Interviewer: What is the starting design, and how does it sit on its target?

Designer: It is a 119-residue nanobody against the iron-only hydrogenase system regulator from Eubacteriales. Every structure and binding effect discussed here is a prediction rather than a measurement.

Interviewer: The target sequence is: MENRIAILGIIVEDRESSGEVNALLHEYGASIIGRMGLPHYRESCSIITIVMDSTIDTINALCGKLGRLKHVQVKSMMAK

The starting nanobody is: EVQLLESGGGLVQPGGSLRLSCAASGRTSNIVLMAWFRQAPGKERELVSEITRSGSTDYADSVKGRFTISRDNSKNTLYLQMNSLKPEDTAVYYCNAVLLRSGVFKSYWGQGTLVTVSS

This is the structural model for those sequences.
Amino acid sequence: MENRIAILGIIVEDRESSGEVNALLHEYGASIIGRMGLPHYRESCSIITIVMDSTIDTINALCGKLGRLKHVQVKSMMAK
Amino acid sequence: EVQLLESGGGLVQPGGSLRLSCAASGRTSNIVLMAWFRQAPGKERELVSEITRSGSTDYADSVKGRFTISRDNSKNTLYLQMNSLKPEDTAVYYCNAVLLRSGVFKSYWGQGTLVTVSS
Repeated sequence: MENRIAILGIIVEDRESSGEVNALLHEYGASIIGRMGLPHYRESCSIITIVMDSTIDTINALCGKLGRLKHVQVKSMMAK
Repeated sequence: EVQLLESGGGLVQPGGSLRLSCAASGRTSNIVLMAWFRQAPGKERELVSEITRSGSTDYADSVKGRFTISRDNSKNTLYLQMNSLKPEDTAVYYCNAVLLRSGVFKSYWGQGTLVTVSS
């Protein structure tokens, strides 16, 4: 199995982390087939939903890098 | 829960080499990403290199061509071969592992090993 579809839920609780989040998403841009953002949700966080089409290794690498960032939470849901 | 133990740090002259090791123990089958970070006095912790479960690698520009990250899956050990060392490489080097469990990603850190590059 080479490619999987994954949905990523990303919560950014500190606007100062947004630059680093966006840089990582740009790095993985070839693997991202959809993105939706809700900036300024409840004045306390930004919510980003990403759909990826890539290998499980690449999906997990992006999630791991995001999860290391301060005040960033990420969860993944794999199709199949 | 994973425990990470670094070794191999020390004092070395400019141009020298060191090999760092990080032994991982615990639930190592869930590790999806491993990395080396470093923190010099008065500076923020920075990424040096990282390696995915499948062996794909990435390096900070400042160490490309001089440092090589690798892992031995049979020993659950991460390595960093550091060649052509410069005084700017002086830092505490930390091992990092990211685990995936039930859709949640959790990061674990070692205690660090000191590398000093000095005449």

With residues numbered sequentially along each chain, not by an antibody scheme, what touches what?

Designer: The nanobody covers a helical stretch of the target, from D57 to R68, and a neighbouring strand, V74 to S76. In CDR1, V32 rests against target N60 and L33 against target G64. In CDR2, T52, R53 and S54 hydrogen-bond to target D57, while E50 forms salt bridges with target K65 and R68. Binder D58 lies near a like charge, target E27.

In CDR3, N96 hydrogen-bonds to target R68, which also meets V98 and the framework's F37 and W109. V98 covers target G64 too. G103 pairs backbone to backbone with target S76, V104 leans on target K75, and F105 nestles among target N60, C63, V74 and S76.

Interviewer: What does S56I do in the binder's CDR2?

Designer: S56I is predicted to be neutral. Serine only grazes target D57, and isoleucine does the same, so the extra hydrocarbon finds little to cover. The starting design remains the running best.

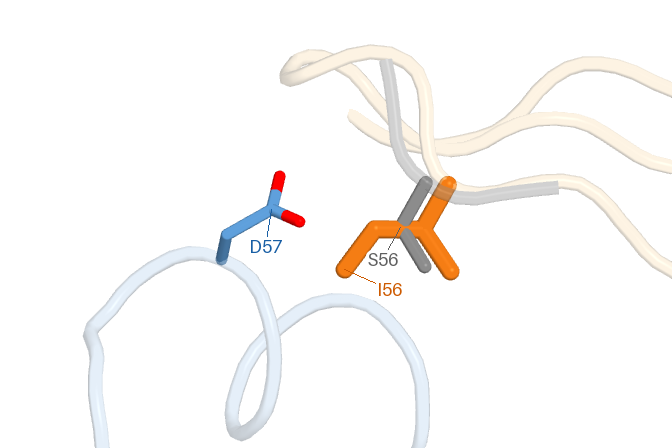
Binder edit S56I beside target D57, with the old side chain gray, the new one orange and target residues blue. These views use one predicted model apiece and draw its polar contacts as dashes; the discussion ignores those that don't recur across predictions.

Interviewer: And a polar residue there, S56N?

Designer: The S56N mutant ranks about the same and is not kept. Asparagine does gain a hydrogen bond to target D57. At the rim of an interface, such a bond may be worth little more than the bonds to water it replaces.

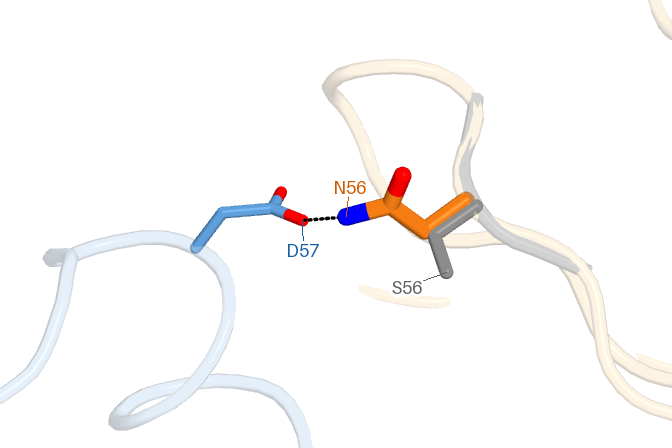
Binder edit S56N with target D57.

Interviewer: What about L33Q+S54Y+V104Q?

Designer: That mutant ranks far worse, with no reliable bound structure. It puts polar glutamines where hydrocarbon met target G64 and K75, and a bulky ring where serine bonded to target D57. Any of these could be responsible.

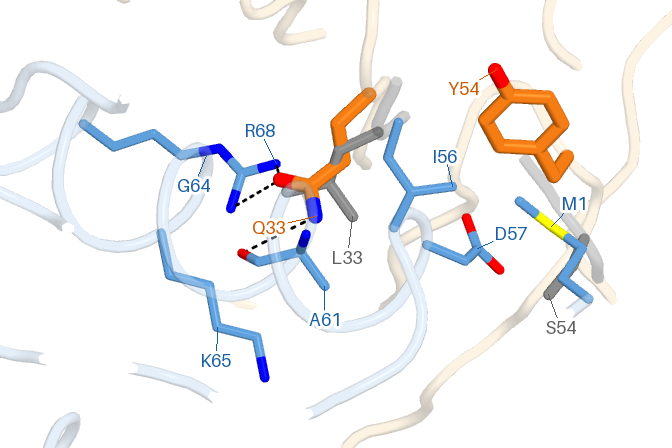
Binder edits L33Q and S54Y, with target residues including D57, A61, G64 and K65.

Interviewer: How does L33M+S54G fare?

Designer: Predicted affinity rises with L33M+S54G, which becomes the running best. Methionine keeps leucine's contact with target G64 and also reaches A61. Those small residues leave a shallow patch of helix that a flexible hydrophobic chain can plausibly cover. Glycine at binder 54 gives up serine's side-chain bond to target D57 but retains the backbone one. The edits arrive together, so neither can take the credit alone.

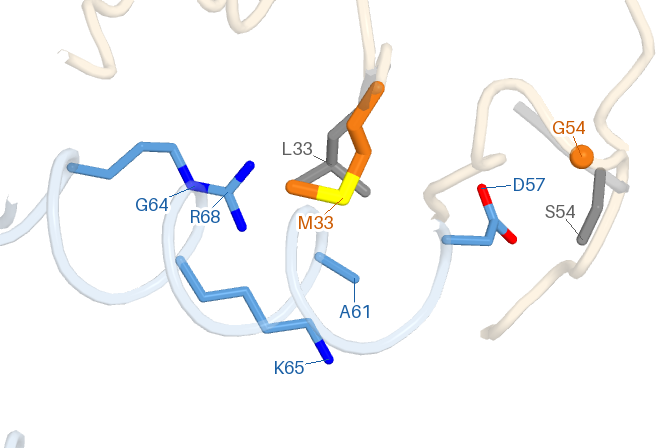
Binder edits L33M and S54G, with target D57, A61, G64, K65 and R68.

Interviewer: In CDR3, what comes of V98D+G103V+V104P?

Designer: The combination is predicted to be strongly deleterious, and the model cannot place it confidently. Aspartate brings a charge to where valine covered target G64. Valine and proline restrict the backbone just where the loop pairs with target S76. Both are plausible costs, and the mutant is dropped.

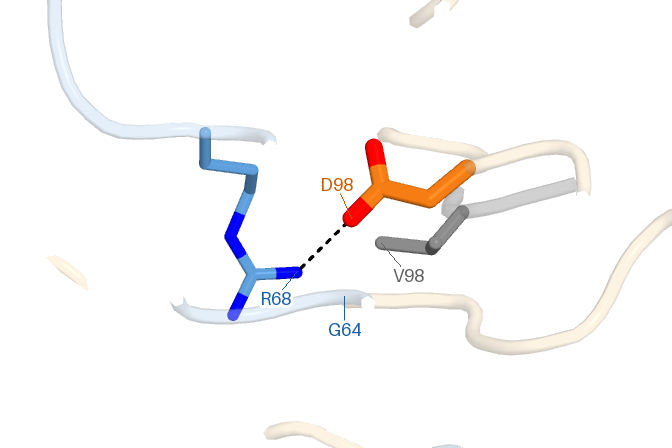
Binder edit V98D with target G64 and R68.

Interviewer: What happens with F105Y?

Designer: F105Y ranks better and is carried forward. The ring still lies against target N60, C63, V74 and S76, and the tyrosine now hydrogen-bonds to N60 and S76 as well. This edit stands alone, so the gain belongs to it. The likely reason is that the pocket combines nonpolar surface with polar groups, and tyrosine can serve both.

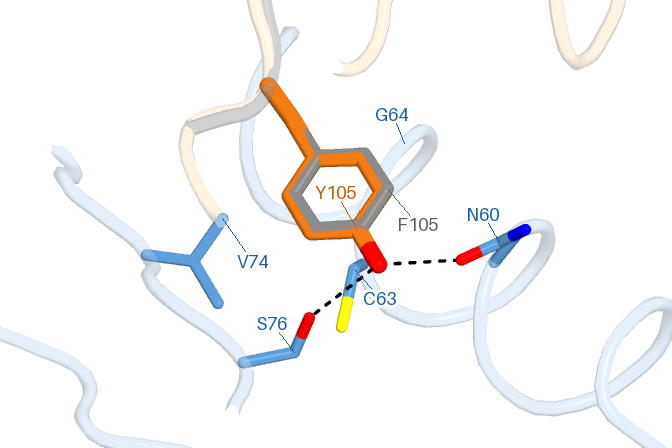
Binder edit F105Y among target N60, C63, G64, V74 and S76.

Interviewer: And its neighbour, K106R?

Designer: Predicted affinity holds steady with K106R, so the running best stays. Neither lysine nor arginine makes a lasting contact with the target, and the charge is unchanged.

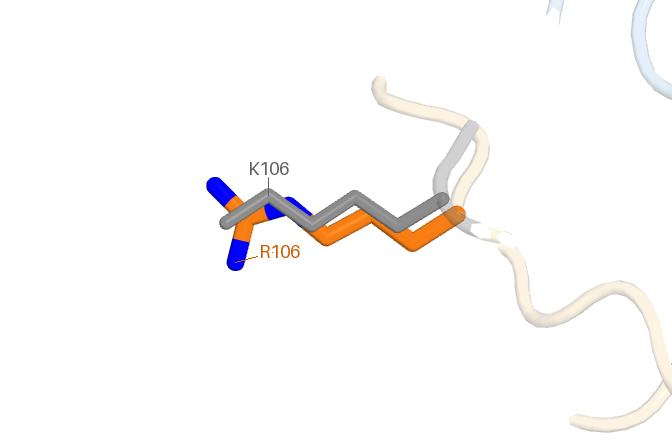
Binder edit K106R, with no target residue near enough to draw.

Interviewer: What does G103Y+Y105V+S107Y give?

Designer: It gives a steep fall in predicted affinity and no dependable binding geometry. Valine lacks the ring and hydroxyl that binder Y105 used in the pocket. Large rings also replace the glycine beside target S76 and the serine that brushed target R68. Lost contacts, crowding or both could explain it.

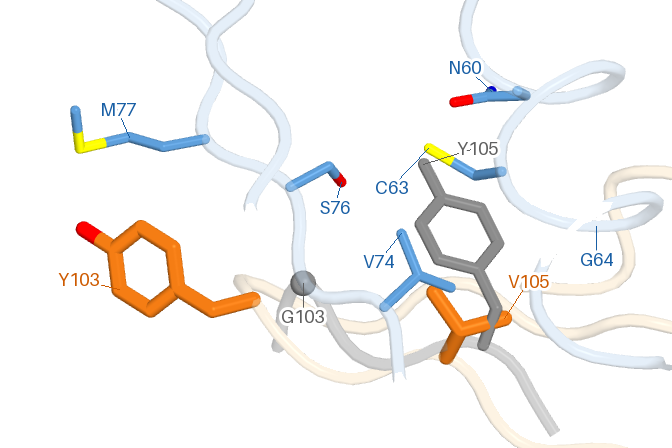
Binder edits Y105V and G103Y, with target residues including N60, C63, V74 and S76.

Interviewer: How about V32M+E50F+T52S, across CDR1 and CDR2?

Designer: This mutant ranks much worse, and its placement is uncertain. Phenylalanine cannot make the salt bridges that binder E50 formed with target K65 and R68, which makes it a natural suspect. But the side chain against target N60 also grows, and the one against target D57 loses a methyl, so the cause is unresolved.

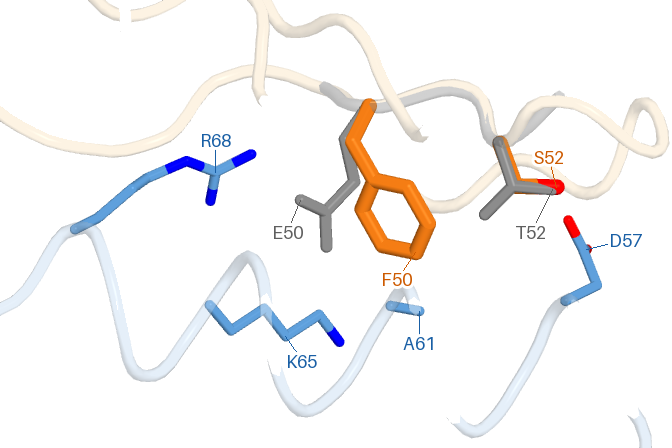
Binder edits E50F and T52S laid onto the earlier design's pose, with target D57, A61, K65 and R68.

Interviewer: What is the prediction for L100Q+Y105E?

Designer: The pair is predicted to be highly deleterious, with no trustworthy complex to inspect. Binder L100 only skimmed target N60, whereas Y105 filled the pocket. Putting a charge against target C63 and V74 in place of a ring seems the likelier cost, though the edits are not separated.

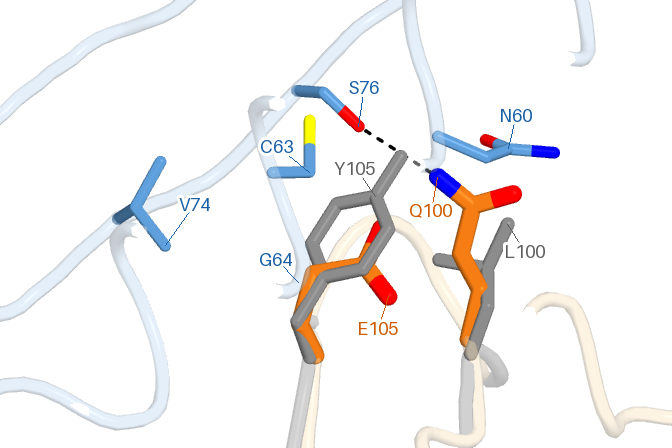
Binder edits Y105E and L100Q, with target N60, C63, G64, V74 and S76.

Interviewer: And N96P+G103S?

Designer: Predicted affinity falls with N96P+G103S. Proline loses asparagine's hydrogen bond to target R68 and hardly reaches it. Serine preserves the backbone pairing with target S76 and adds a bond to that backbone. Binder M33 gains contact with target K65, and V98 and S107 with target R68, while T52 stops resting on target D57. The gains apparently fail to offset the lost contacts or any strain in the loop.

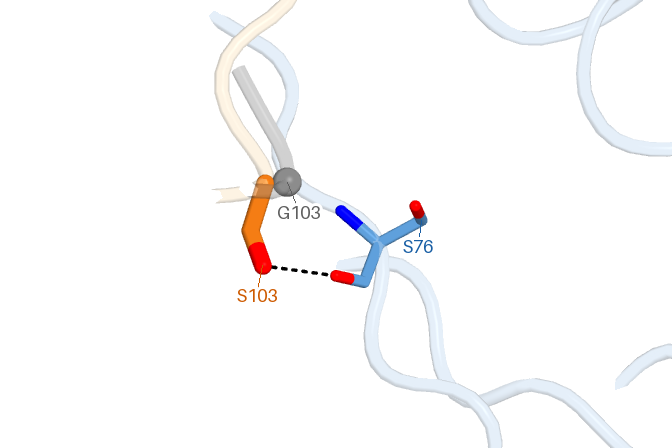
Binder edit G103S with target S76.

Interviewer: What does Y105A do by itself?

Designer: Y105A ranks worse. Alanine only brushes target C63, G67 and V74, and the hydrogen bonds to target N60 and S76 disappear. Binder M33 shifts from target G64 to K65, and S107 settles against target R68. This single edit supports the idea that the pocket needs filling, so tyrosine stays.

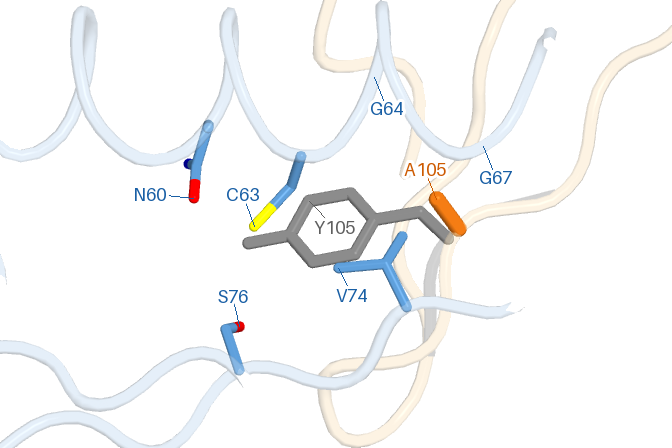
Binder edit Y105A, with target N60, C63, G64, G67, V74 and S76.

Interviewer: What about S56I on the present running best?

Designer: S56I is again predicted to be neutral and is left out. Isoleucine skims target T58 as well as D57, but forms no substantial contact with either.

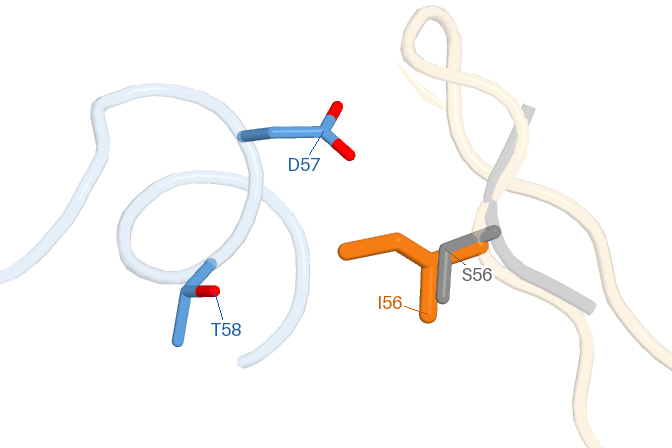
Binder edit S56I with target D57 and T58.

Interviewer: How does T52I+G54S+G103A compare?

Designer: It ranks worse than the running best. Isoleucine still touches target D57 but lacks threonine's hydroxyl to bond with it. Serine at binder 54 bonds to that aspartate through its side chain, while the backbone bond is lost. Alanine keeps the pairing with target S76, and binder N96 gains packing against target R68. Poorer bonding around target D57 is a reasonable explanation, although alanine may also strain CDR3.

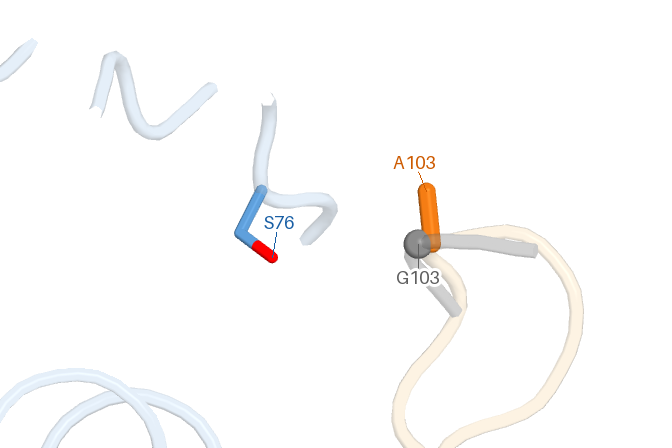
Binder edit G103A with target S76.

Interviewer: What comes of M33I+L100N+S107A?

Designer: This mutant is predicted to be beneficial and becomes the running best. Isoleucine covers target G64 and K65, where methionine covered A61 and G64. Asparagine turns leucine's glancing touch on target N60 into a hydrogen bond, and alanine sits against target R68, which serine barely reached. Binder E50 also gains packing on target K65, and T52 moves its packing from target D57 to A61.

Lysine and arginine have long hydrocarbon stems, which may explain why nonpolar neighbours suit them. Which edit matters most remains open.

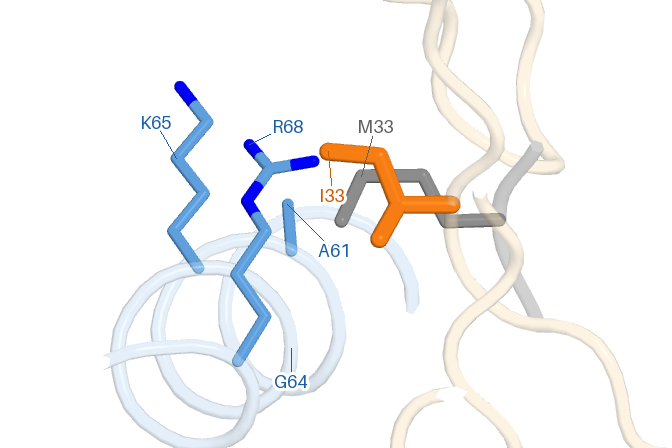
Binder edit M33I with target A61, G64, K65 and R68.

Interviewer: What if the binder takes V98A?

Designer: V98A leaves predicted affinity about level and is not adopted. Alanine still covers target G64 but no longer reaches R68. Binder N96 picks up packing on that arginine, perhaps compensating, while T52 loses its contact with target A61.

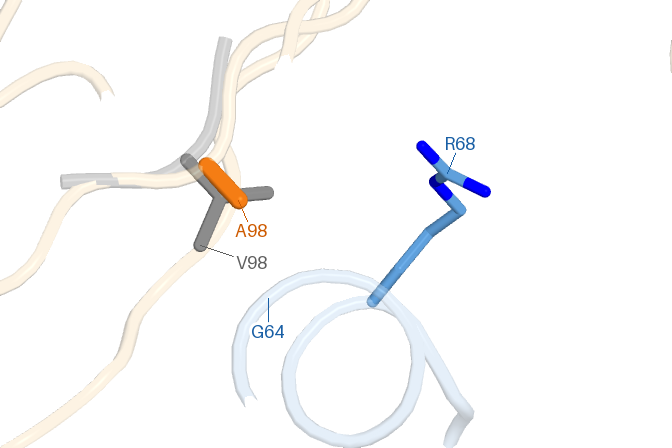
Binder edit V98A with target G64 and R68.

Interviewer: And V32I, in CDR1?

Designer: Predicted affinity falls sharply with V32I. Isoleucine rests on target N60 as valine did, yet binder Y105 loses its packing against that residue and T52 loses target A61. The extra carbon may nudge a tight fit out of place, though these contact changes don't fully explain so large a drop. Valine stays.

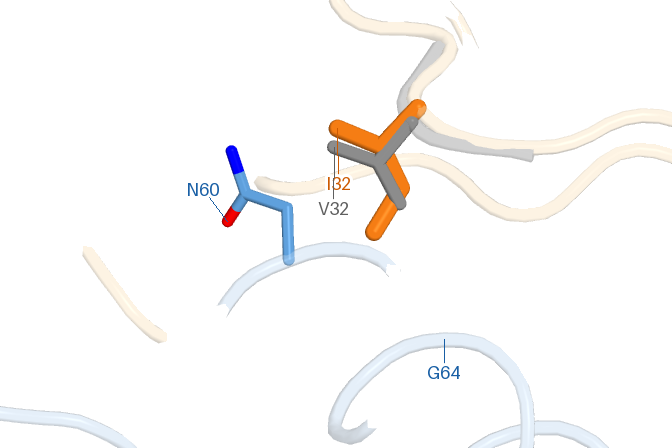
Binder edit V32I with target N60 and G64.

Interviewer: What does M34Q+V104R do?

Designer: The pair ranks about the same, so the running best is unchanged. Binder position 34 has no stable target contact with either side chain. Arginine lies against target K75 as valine did, presumably using its hydrocarbon stem, while binder Y105 loses packing on target N60.

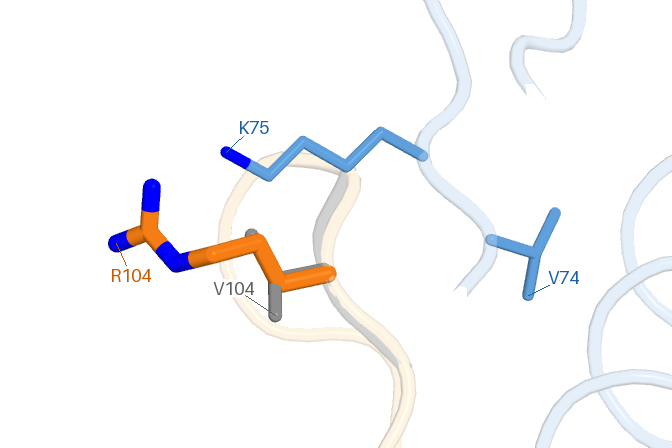
Binder edit V104R with target V74 and K75.

Interviewer: And S56I+T57L+V104R?

Designer: That combination is predicted to be neutral and is not kept. Binder I56 grazes target D57, which serine no longer steadily reaches, and binder position 57 stays clear of the target as threonine or leucine. R104 still rests against target K75, with their positive charges close together, but no net penalty is apparent.

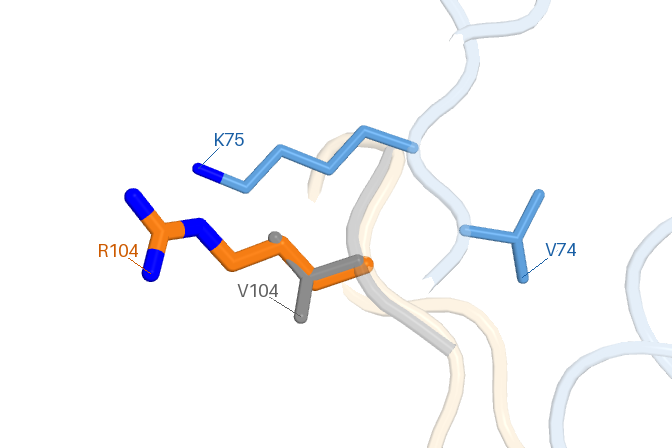
Binder edit V104R alongside target V74 and K75.

Interviewer: Which design is best overall?

Designer: The one carrying L33I+S54G+L100N+F105Y+S107A relative to the start. It ranks far better than the starting design, and its interface is predicted with confidence. Its sequence is: EVQLLESGGGLVQPGGSLRLSCAASGRTSNIVIMAWFRQAPGKERELVSEITRGGSTDYADSVKGRFTISRDNSKNTLYLQMNSLKPEDTAVYYCNAVLNRSGVYKAYWGQGTLVTVSS

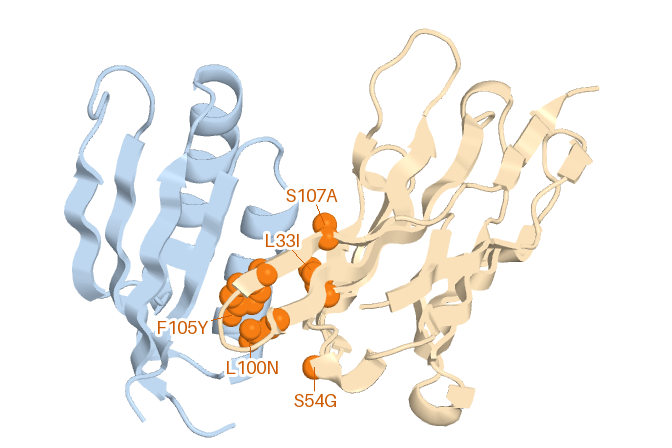
The whole final complex, with the target pale blue, the binder pale orange and side chains that differ from the start as orange spheres.

Interviewer: So what does this target want from a binder?

Designer: The predictions favor an aromatic side chain at binder 105, with tyrosine the best of those tried, filling the pocket of target N60, C63, V74 and S76 and bonding to its polar groups. They favor valine at binder 32, where even isoleucine is costly. These preferences rest on single edits.

Combined edits give softer evidence for a hydrophobic residue at binder 33 over target G64, asparagine at 100 facing target N60, and alanine at 107 against target R68. The best design also holds target D57 with binder T52 and the backbone of G54, and meets target K65 and R68 with E50, supported by N96 at R68. Binder G103 pairs with target S76, and every mutant replacing it ranks worse, though always alongside other edits.

Binder positions 34, 56, 57 and 106 offer little with the residues tried, while 98 tolerates alanine and 104 arginine. The predictions argue against emptying or charging the pocket, crowding target N60, and giving up the binder's polar partners for target D57, K65 and R68.